Antibody Fv designs against a bacterial DUF1364 domain-containing protein

Target (residues unprefixed): MRIIFPVKKLTAIQKSAKGENCTLRIPGVCTGDQATVVLCHAPYPGRFGSRKHNWWAAYGCSACHDHIDHRDGYHPLTEFDWMPAIHETQTKLIEKGLMTVTA

Starting Fv (heavy chain H: and light chain L:, each numbered sequentially): VH: EVKLVESGGGLVKPGGSLKLSCAASGFTISDYTMSWVRQTADKRLEWVASIIPGGYTKYSGSVKGRFTISRDIARNILYLQMSSLRSEDTAMYYCAREDDSGVAFDYWGQGTLVTVSA VL: DVVVTQTPLSLPVSLGDQASISCRSSQSLLYGYTTNFLEWYLQKPGQSPKLLIYKASNRFSGVPDRFSGSGSGTDFTLKISRVEAEDLGVYYCFQSQYVPRTFGGGTKLEIK

Structure prediction before any mutation:
Amino acid sequence: MRIIFPVKKLTAIQKSAKGENCTLRIPGVCTGDQATVVLCHAPYPGRFGSRKHNWWAAYGCSACHDHIDHRDGYHPLTEFDWMPAIHETQTKLIEKGLMTVTA
Amino acid sequence: EVKLVESGGGLVKPGGSLKLSCAASGFTISDYTMSWVRQTADKRLEWVASIIPGGYTKYSGSVKGRFTISRDIARNILYLQMSSLRSEDTAMYYCAREDDSGVAFDYWGQGTLVTVSA
Amino acid sequence: DVVVTQTPLSLPVSLGDQASISCRSSQSLLYGYTTNFLEWYLQKPGQSPKLLIYKASNRFSGVPDRFSGSGSGTDFTLKISRVEAEDLGVYYCFQSQYVPRTFGGGTKLEIK
Repeated sequence: MRIIFPVKKLTAIQKSAKGENCTLRIPGVCTGDQATVVLCHAPYPGRFGSRKHNWWAAYGCSACHDHIDHRDGYHPLTEFDWMPAIHETQTKLIEKGLMTVTA
Repeated sequence: EVKLVESGGGLVKPGGSLKLSCAASGFTISDYTMSWVRQTADKRLEWVASIIPGGYTKYSGSVKGRFTISRDIARNILYLQMSSLRSEDTAMYYCAREDDSGVAFDYWGQGTLVTVSA
Repeated sequence: DVVVTQTPLSLPVSLGDQASISCRSSQSLLYGYTTNFLEWYLQKPGQSPKLLIYKASNRFSGVPDRFSGSGSGTDFTLKISRVEAEDLGVYYCFQSQYVPRTFGGGTKLEIK
């Protein structure tokens, strides 16, 4: 039996972050540097070996991205910090046609 | 009564150094984020540096590497050590306190003037 | 750097008039759903700046209720319902969401 992991390519959703506003906007951390914005995957209790979901993510500048990846003496973000950032990012993905809701 | 009194301003030549002090009374400076804000002759205001209760510091890009914010908790004094001074550092320097709600400069000192001139 | 832009730069008024000052941010100052990191300060002639409004709409202690702040995201307004002589001076907006923290260029409120 062969286990195949997906090849890491930037998807259309990940590429969509280029030039966007940071949605995390962590007070005292965020620079607002749009040139550094990437798709930051939010915390998600996934199954062992599951892929991160690009729809459960937030556009984040490099300063905010480093903060969520580092323990730097600041308190970690909570679900209440992440929820608005994810909401804003998903709204933008819907506007770009990269995310669609069907009834 | 909350009171902030700056001192240590003066005339210095480019490349020189100067240390500003801010004596605080009516509160304990280690409980608050303390900041320096400067005002140039054209009345523009510029945030310079902050030190949070835990001691972490942040600097504006224009002063990073040249200025050091610090404090003496026992004496309740905030400092700004300025070095490699430039003519564009000429300003009135204010000491300011942020409140517990986390963002606003609720008390300001009277300011101390720094003039950098050849 | 995130830029906050004030309009107008000069606002001549008669005493008793309503005054309105605009502040626009180059990026959203909204953190979470409700918190906008935007402040208003008044600097009277010969004085240091004084806090008027914090988090876009909250009056600081001792600030008269003729001052009100509003707005969210990128567009903010300070209103003075009936201008008094002690209200004259330079008004600054200030964003504290992003590093570096930045002030607007100021609006001078003066008598016609």

All structures were computed and each effect was judged from a predicted interface score, with nothing measured in the lab.

1. Replacing H:glycine 54 with lysine, H:aspartate 100 with serine and L:phenylalanine 37 with tyrosine gave a mutant superior by the score. It became the template, the design on which further replacements were made. In a shifted pose, H:Lys54 in CDR-H2 formed a salt bridge with Asp66, where glycine had made no steady contact. Position H:100 stayed clear of the target, and L:Tyr37 kept a ring against Pro27, now joined by H:Val103. The charge pair plausibly helped, though it was not tested alone.

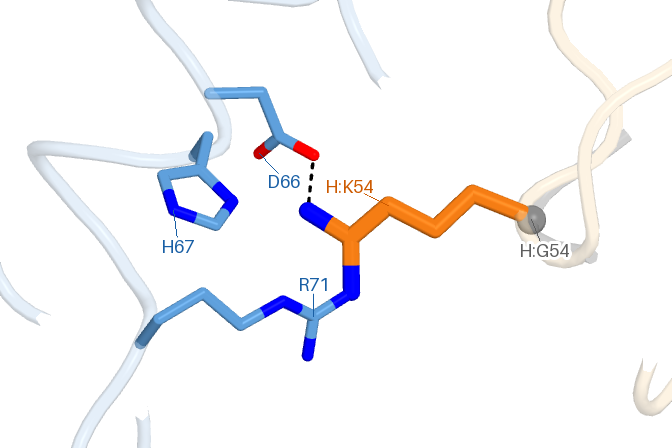
H:glycine 54 to lysine near Asp66, His67 and Arg71, with the old side chain gray, the new orange and the target blue. Here and below, any dashes link polar atoms that lie close in one sampled model; the text follows the consensus of the predictions, so the two can differ.

2. L:tyrosine 37 to valine with L:tyrosine 98 to arginine was predicted to be harmless but no gain, so the template stayed. The smaller valine only grazed Pro27. L:Arg98 in CDR-L3 still packed against Arg25, although this brought two positive charges together. A new hydrogen bond from H:Tyr56 to Asp66 may have offset these drawbacks.

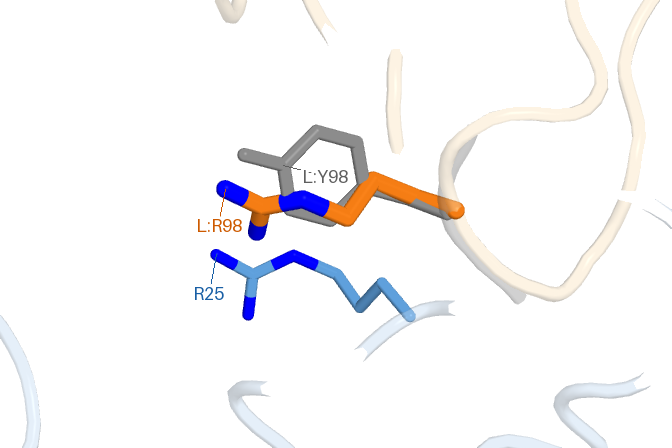
L:tyrosine 98 to arginine beside Arg25.

3. The mutant combining H:lysine 54 to arginine, H:tyrosine 56 to histidine and L:valine 99 to leucine was inferior by the score. Arginine kept the charge but traded the Asp66 salt bridge for a hydrogen bond to the Gly73 backbone. H:His56 met Asp72 instead of Ser62, Ala63 and Asp66, while L:Leu99 moved from Thr31 and Gly32 to Gly28, Val29 and the Cys30 backbone. Losing the hold on the Asp66 helix was a likely cost.

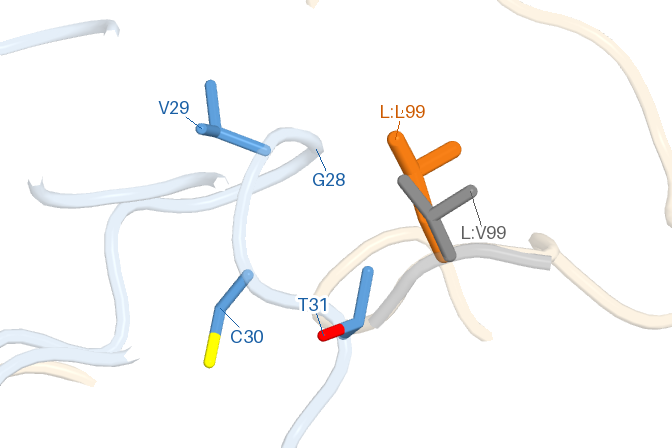
L:valine 99 to leucine beside Gly28, Val29, Cys30 and Thr31.

4. H:lysine 58 to valine and L:glycine 32 to isoleucine were together predicted to be harmful. The lysine had hydrogen-bonded to the Cys30 backbone and lain against Thr31, and the short, apolar valine did neither. L:Ile32 reached Pro84, but the H:Val103 contact with Pro27 and the L:Tyr98 contact with Arg25 disappeared, suggesting a weaker fit to that target loop.

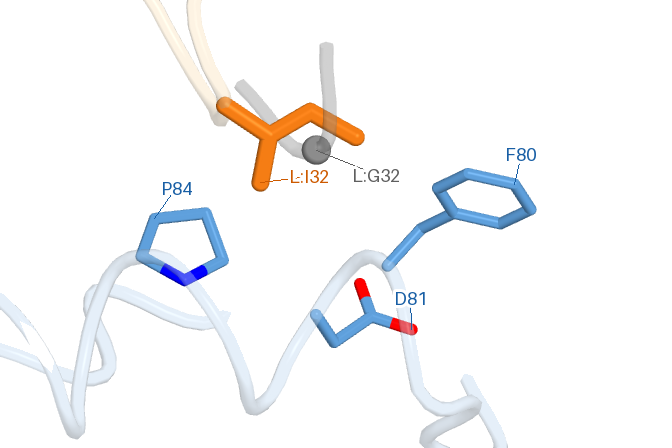
L:glycine 32 to isoleucine near Phe80, Asp81 and Pro84.

5. Two CDR-H1 replacements, H:serine 30 to lysine and H:threonine 33 to serine, were predicted to be helpful and were carried forward. Their own contacts did not explain this: H:30 had no steady partner and H:33 only brushed Gly28, both before and after. H:Tyr56 gained a hydrogen bond to Asp66, so the effect may have been indirect.

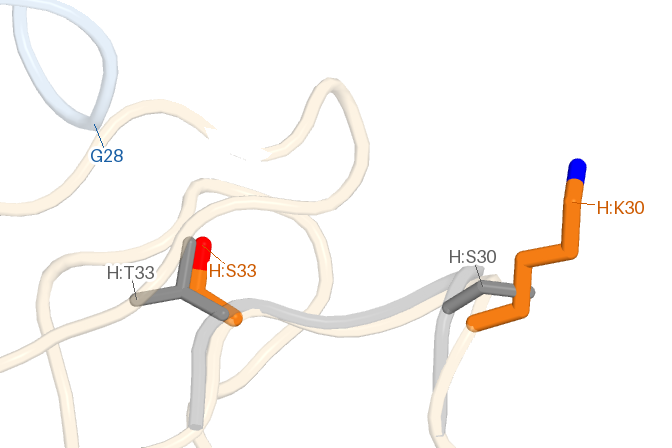
H:threonine 33 to serine and H:serine 30 to lysine, with Gly28.

6. H:tyrosine 56 to arginine, L:glycine 32 to asparagine and L:tyrosine 33 to phenylalanine left the score about level, and the template was kept. The pose moved, and H:Arg56 left the Asp66 helix to pair with Asp72. L:Asn32 hydrogen-bonded to the Phe80 backbone, while L:Phe33 gave up nearly all of the tyrosine's packing on Phe80, Met83 and Pro84. New heavy-chain contacts with Tyr74 apparently helped balance the loss of the H:Lys54 salt bridge.

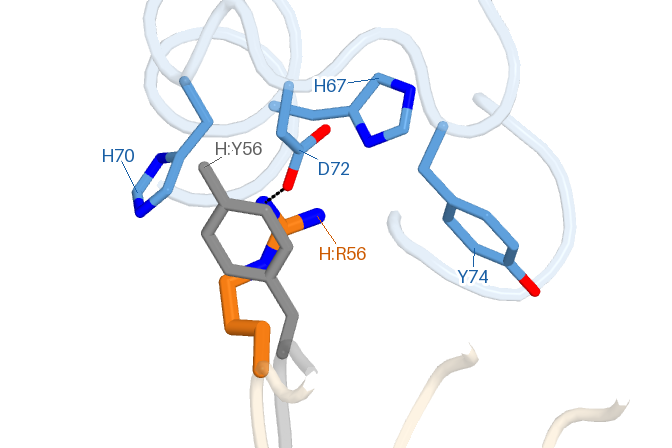
H:tyrosine 56 to arginine among His67, His70, Asp72 and Tyr74.

7. With H:lysine 30 to serine, H:serine 101 to glutamate and H:glycine 102 to isoleucine, the design was inferior by the score. The two CDR-H3 positions lost their faint contact with the Pro27–Gly28 stretch, and L:Tyr33 came away from Met83. None of the new residues touched the target steadily, so the cause was unclear.

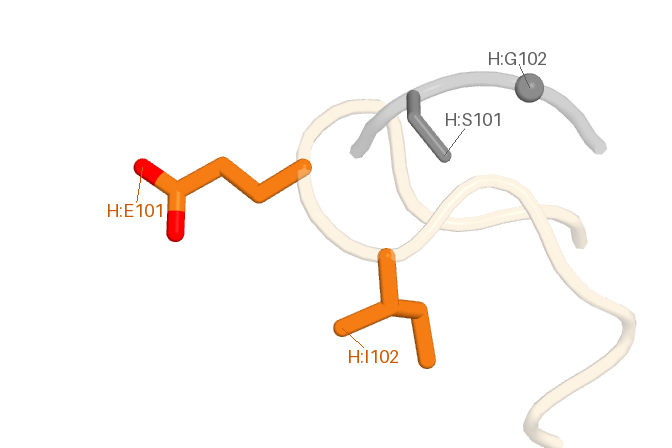
H:serine 101 to glutamate and H:glycine 102 to isoleucine, with no target residue close enough to draw.

8. H:glycine 102 to leucine, L:glutamine 97 to leucine and L:arginine 101 to tyrosine produced a design superior by the score, which became the template. H:Leu102 made no steady contact. L:Leu97 gave up a hydrogen bond to the Arg25 backbone and only skimmed Arg25 and Pro27, and L:Tyr101 came just within reach of Cys30. H:Ile52 newly packed on Val29. Less polar surroundings may have suited this largely apolar loop, but the contacts offered little explanation.

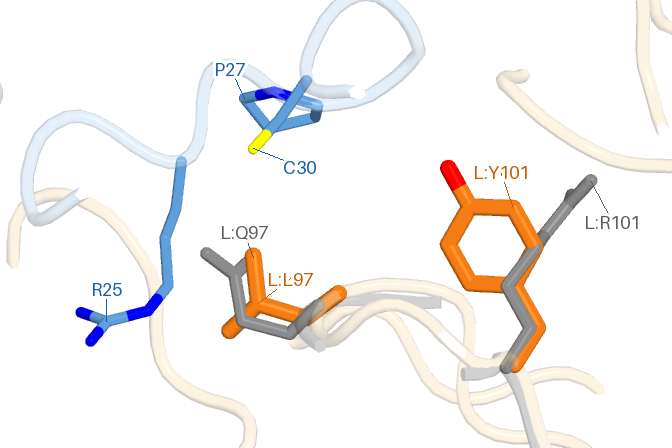
L:glutamine 97 to leucine and L:arginine 101 to tyrosine near Arg25, Pro27 and Cys30.

9. L:glycine 32 to leucine, L:tyrosine 37 to tryptophan and L:leucine 97 to tryptophan were predicted to be very harmful as a set. The complex could no longer be placed with confidence. All three added bulk, two of them beside Pro27 and one beside Phe80 and Asp81, so crowding was a reasonable guess.

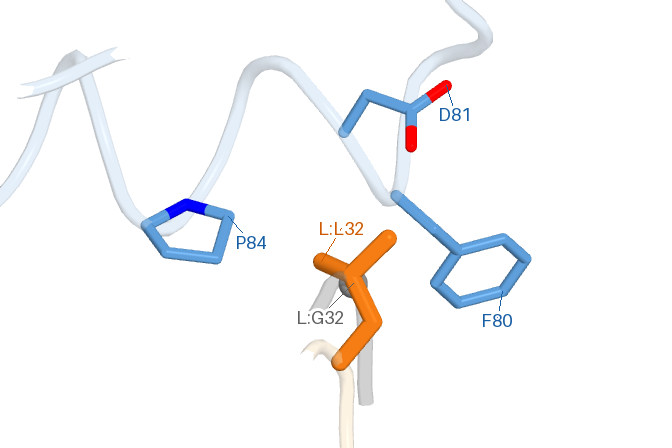
L:glycine 32 to leucine near Phe80, Asp81 and Pro84.

10. The combination of H:tyrosine 56 to glutamine, H:lysine 58 to histidine and L:glycine 32 to tryptophan was far inferior by the score and yielded no reliable pose. It removed the ring lying on Ser62, Ala63 and Asp66 and the amine bonded to Cys30, and put a large ring where there had been no side chain. Any of these could have contributed.

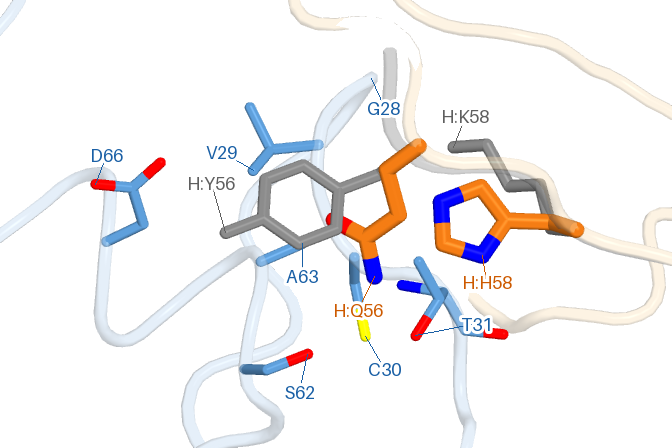
H:tyrosine 56 to glutamine and H:lysine 58 to histidine, with Cys30, Thr31, Ser62, Ala63 and Asp66.

11. Pairing H:lysine 58 to valine with L:valine 99 to leucine was predicted to be strongly harmful. Both positions still packed on Thr31, but valine could not donate the side-chain hydrogen bond to Cys30, and the H:Lys54 salt bridge with Asp66 also went. Apolar contact here seemed a poor substitute for polar anchoring.

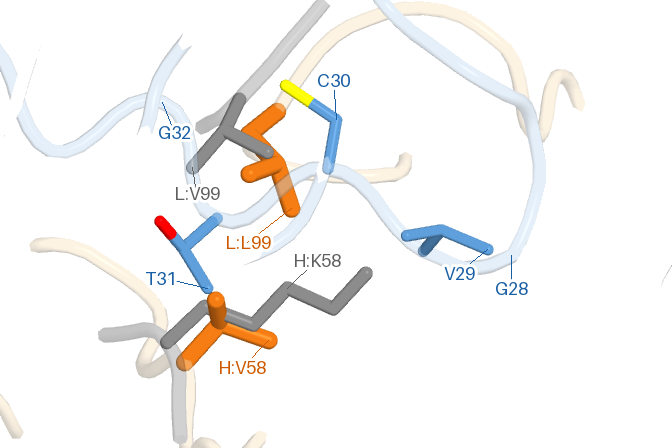
H:lysine 58 to valine and L:valine 99 to leucine along Gly28 to Gly32.

12. H:lysine 54 to proline, L:tyrosine 37 to aspartate and L:tyrosine 98 to phenylalanine made the design inferior by the score. Proline lost the lysine's contacts with Asp66 and Asp72, and the short, charged L:Asp37 hardly met Pro27. As the pose shifted, H:Tyr56 left Ser62 and Ala63. L:Phe98 added Cys30 and Gly32 to its Arg25 contact, evidently too little to compensate.

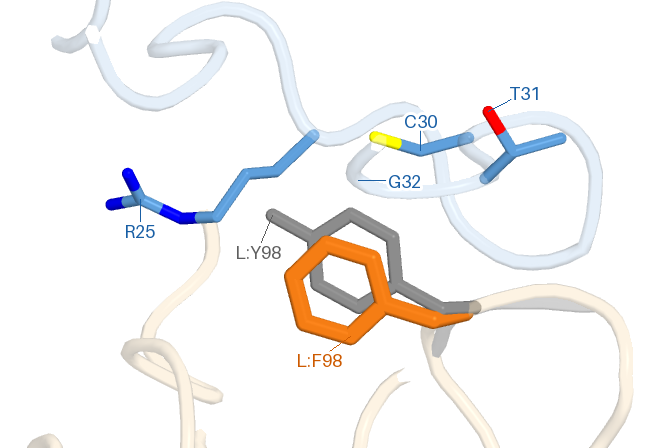
L:tyrosine 98 to phenylalanine beside Arg25, Cys30, Thr31 and Gly32.

13. L:tyrosine 33 to arginine plus L:valine 99 to threonine was predicted to be harmful. Threonine kept the Thr31 packing and added a hydrogen bond to its backbone. L:Arg33 retained Phe80 but lost Met83 and Pro84, probably because a flexible, charged side chain covered this hydrophobic patch less well than a ring.

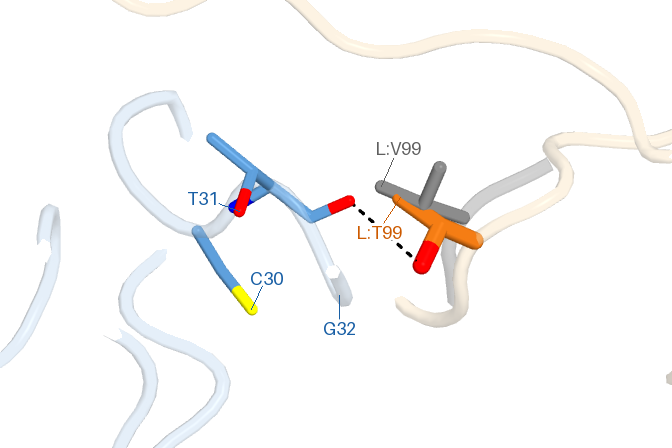
L:valine 99 to threonine beside Cys30, Thr31 and Gly32.

14. The mutant with H:serine 101 to valine and L:threonine 34 to proline was inferior by the score. H:101 stayed out of contact, and L:34 lost a slight touch on Phe80. Neighboring L:Tyr33 let go of Met83 and Pro84, perhaps because proline constrained the CDR-L1 backbone.

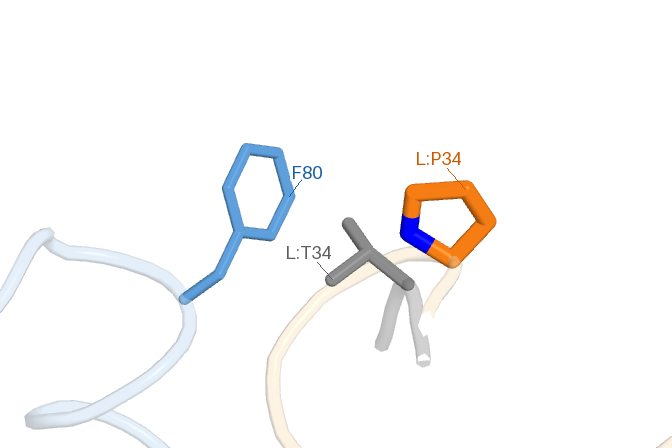
L:threonine 34 to proline near Phe80.

15. H:lysine 54 to glycine with L:tyrosine 31 to aspartate was predicted to be severely harmful, and the pose became uncertain. The first replacement removed the Asp66 salt bridge. The second swapped a ring packed on Ile26, Pro27 and Asp81 for a carboxylate that Asp81 would be expected to repel.

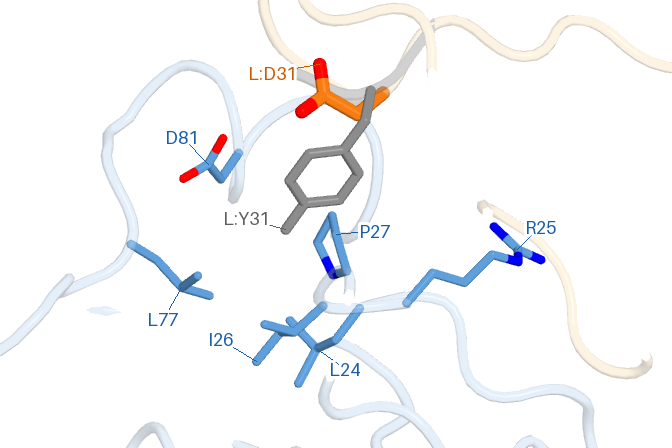
L:tyrosine 31 to aspartate near Ile26, Pro27 and Asp81.

16. L:tyrosine 31 to phenylalanine, L:tyrosine 37 to arginine and L:tyrosine 101 to serine gave a result inferior by the score. L:Phe31 kept the tyrosine's packing and added Arg25, L:Arg37 still lay on Pro27, and L:Ser101 lost only a marginal touch on Cys30. The contacts did not account for the decline, although a charge against the apolar proline may have been unfavorable.

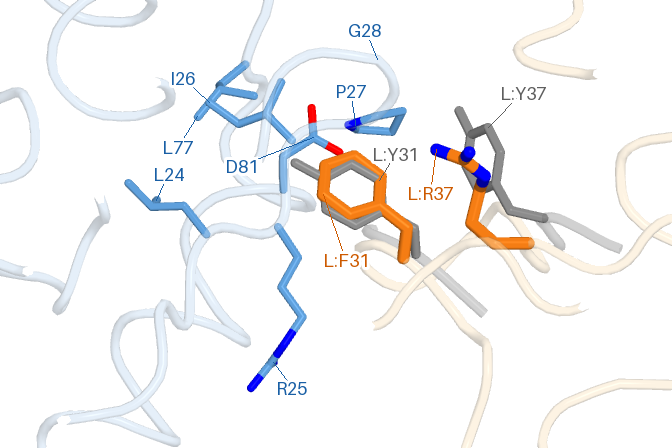
L:tyrosine 31 to phenylalanine and L:tyrosine 37 to arginine near Arg25, Ile26, Pro27 and Asp81.

Mutant 8, which included the replacements of mutants 1 and 5, was the best overall. It had a confidently predicted interface and was far superior to the start by the score.

Final Fv: VH: EVKLVESGGGLVKPGGSLKLSCAASGFTIKDYSMSWVRQTADKRLEWVASIIPKGYTKYSGSVKGRFTISRDIARNILYLQMSSLRSEDTAMYYCAREDSSLVAFDYWGQGTLVTVSA VL: DVVVTQTPLSLPVSLGDQASISCRSSQSLLYGYTTNYLEWYLQKPGQSPKLLIYKASNRFSGVPDRFSGSGSGTDFTLKISRVEAEDLGVYYCFQSLYVPYTFGGGTKLEIK

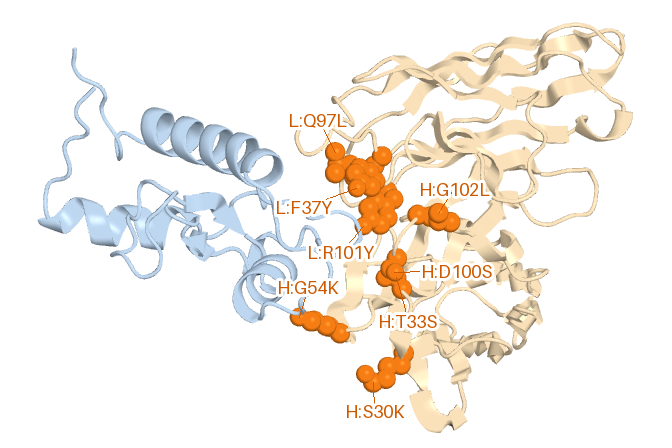
The final complex, with the target pale blue, the binder pale orange and side chains that differ from the start as orange spheres.

The predictions favored a binder that held the Arg25–Thr31 loop and a helical patch on either side. On the loop, they favored a hydrogen-bond donor for the Cys30 backbone (H:Lys58), aliphatic side chains on Val29, Pro27 and Thr31 (H:Ile52, H:Val103, L:Val99), and rings on Ile26, Pro27 and Arg25 (L:Tyr31, L:Tyr37, L:Tyr98). Around Asp66 they favored lysine at H:54, with H:Tyr56 supplying packing and a hydrogen bond. Phe80, Met83 and Pro84 were well covered by the ring of L:Tyr33.

The predictions disfavored mutants that lost either CDR-H2 lysine, changed L:Val99, put a large hydrophobic residue at L:32 or proline at L:34, or placed a charge at L:31, L:33 or L:37. Positions L:37, L:98 and H:56 showed some tolerance. Because every mutant combined replacements, these preferences were inferred rather than isolated.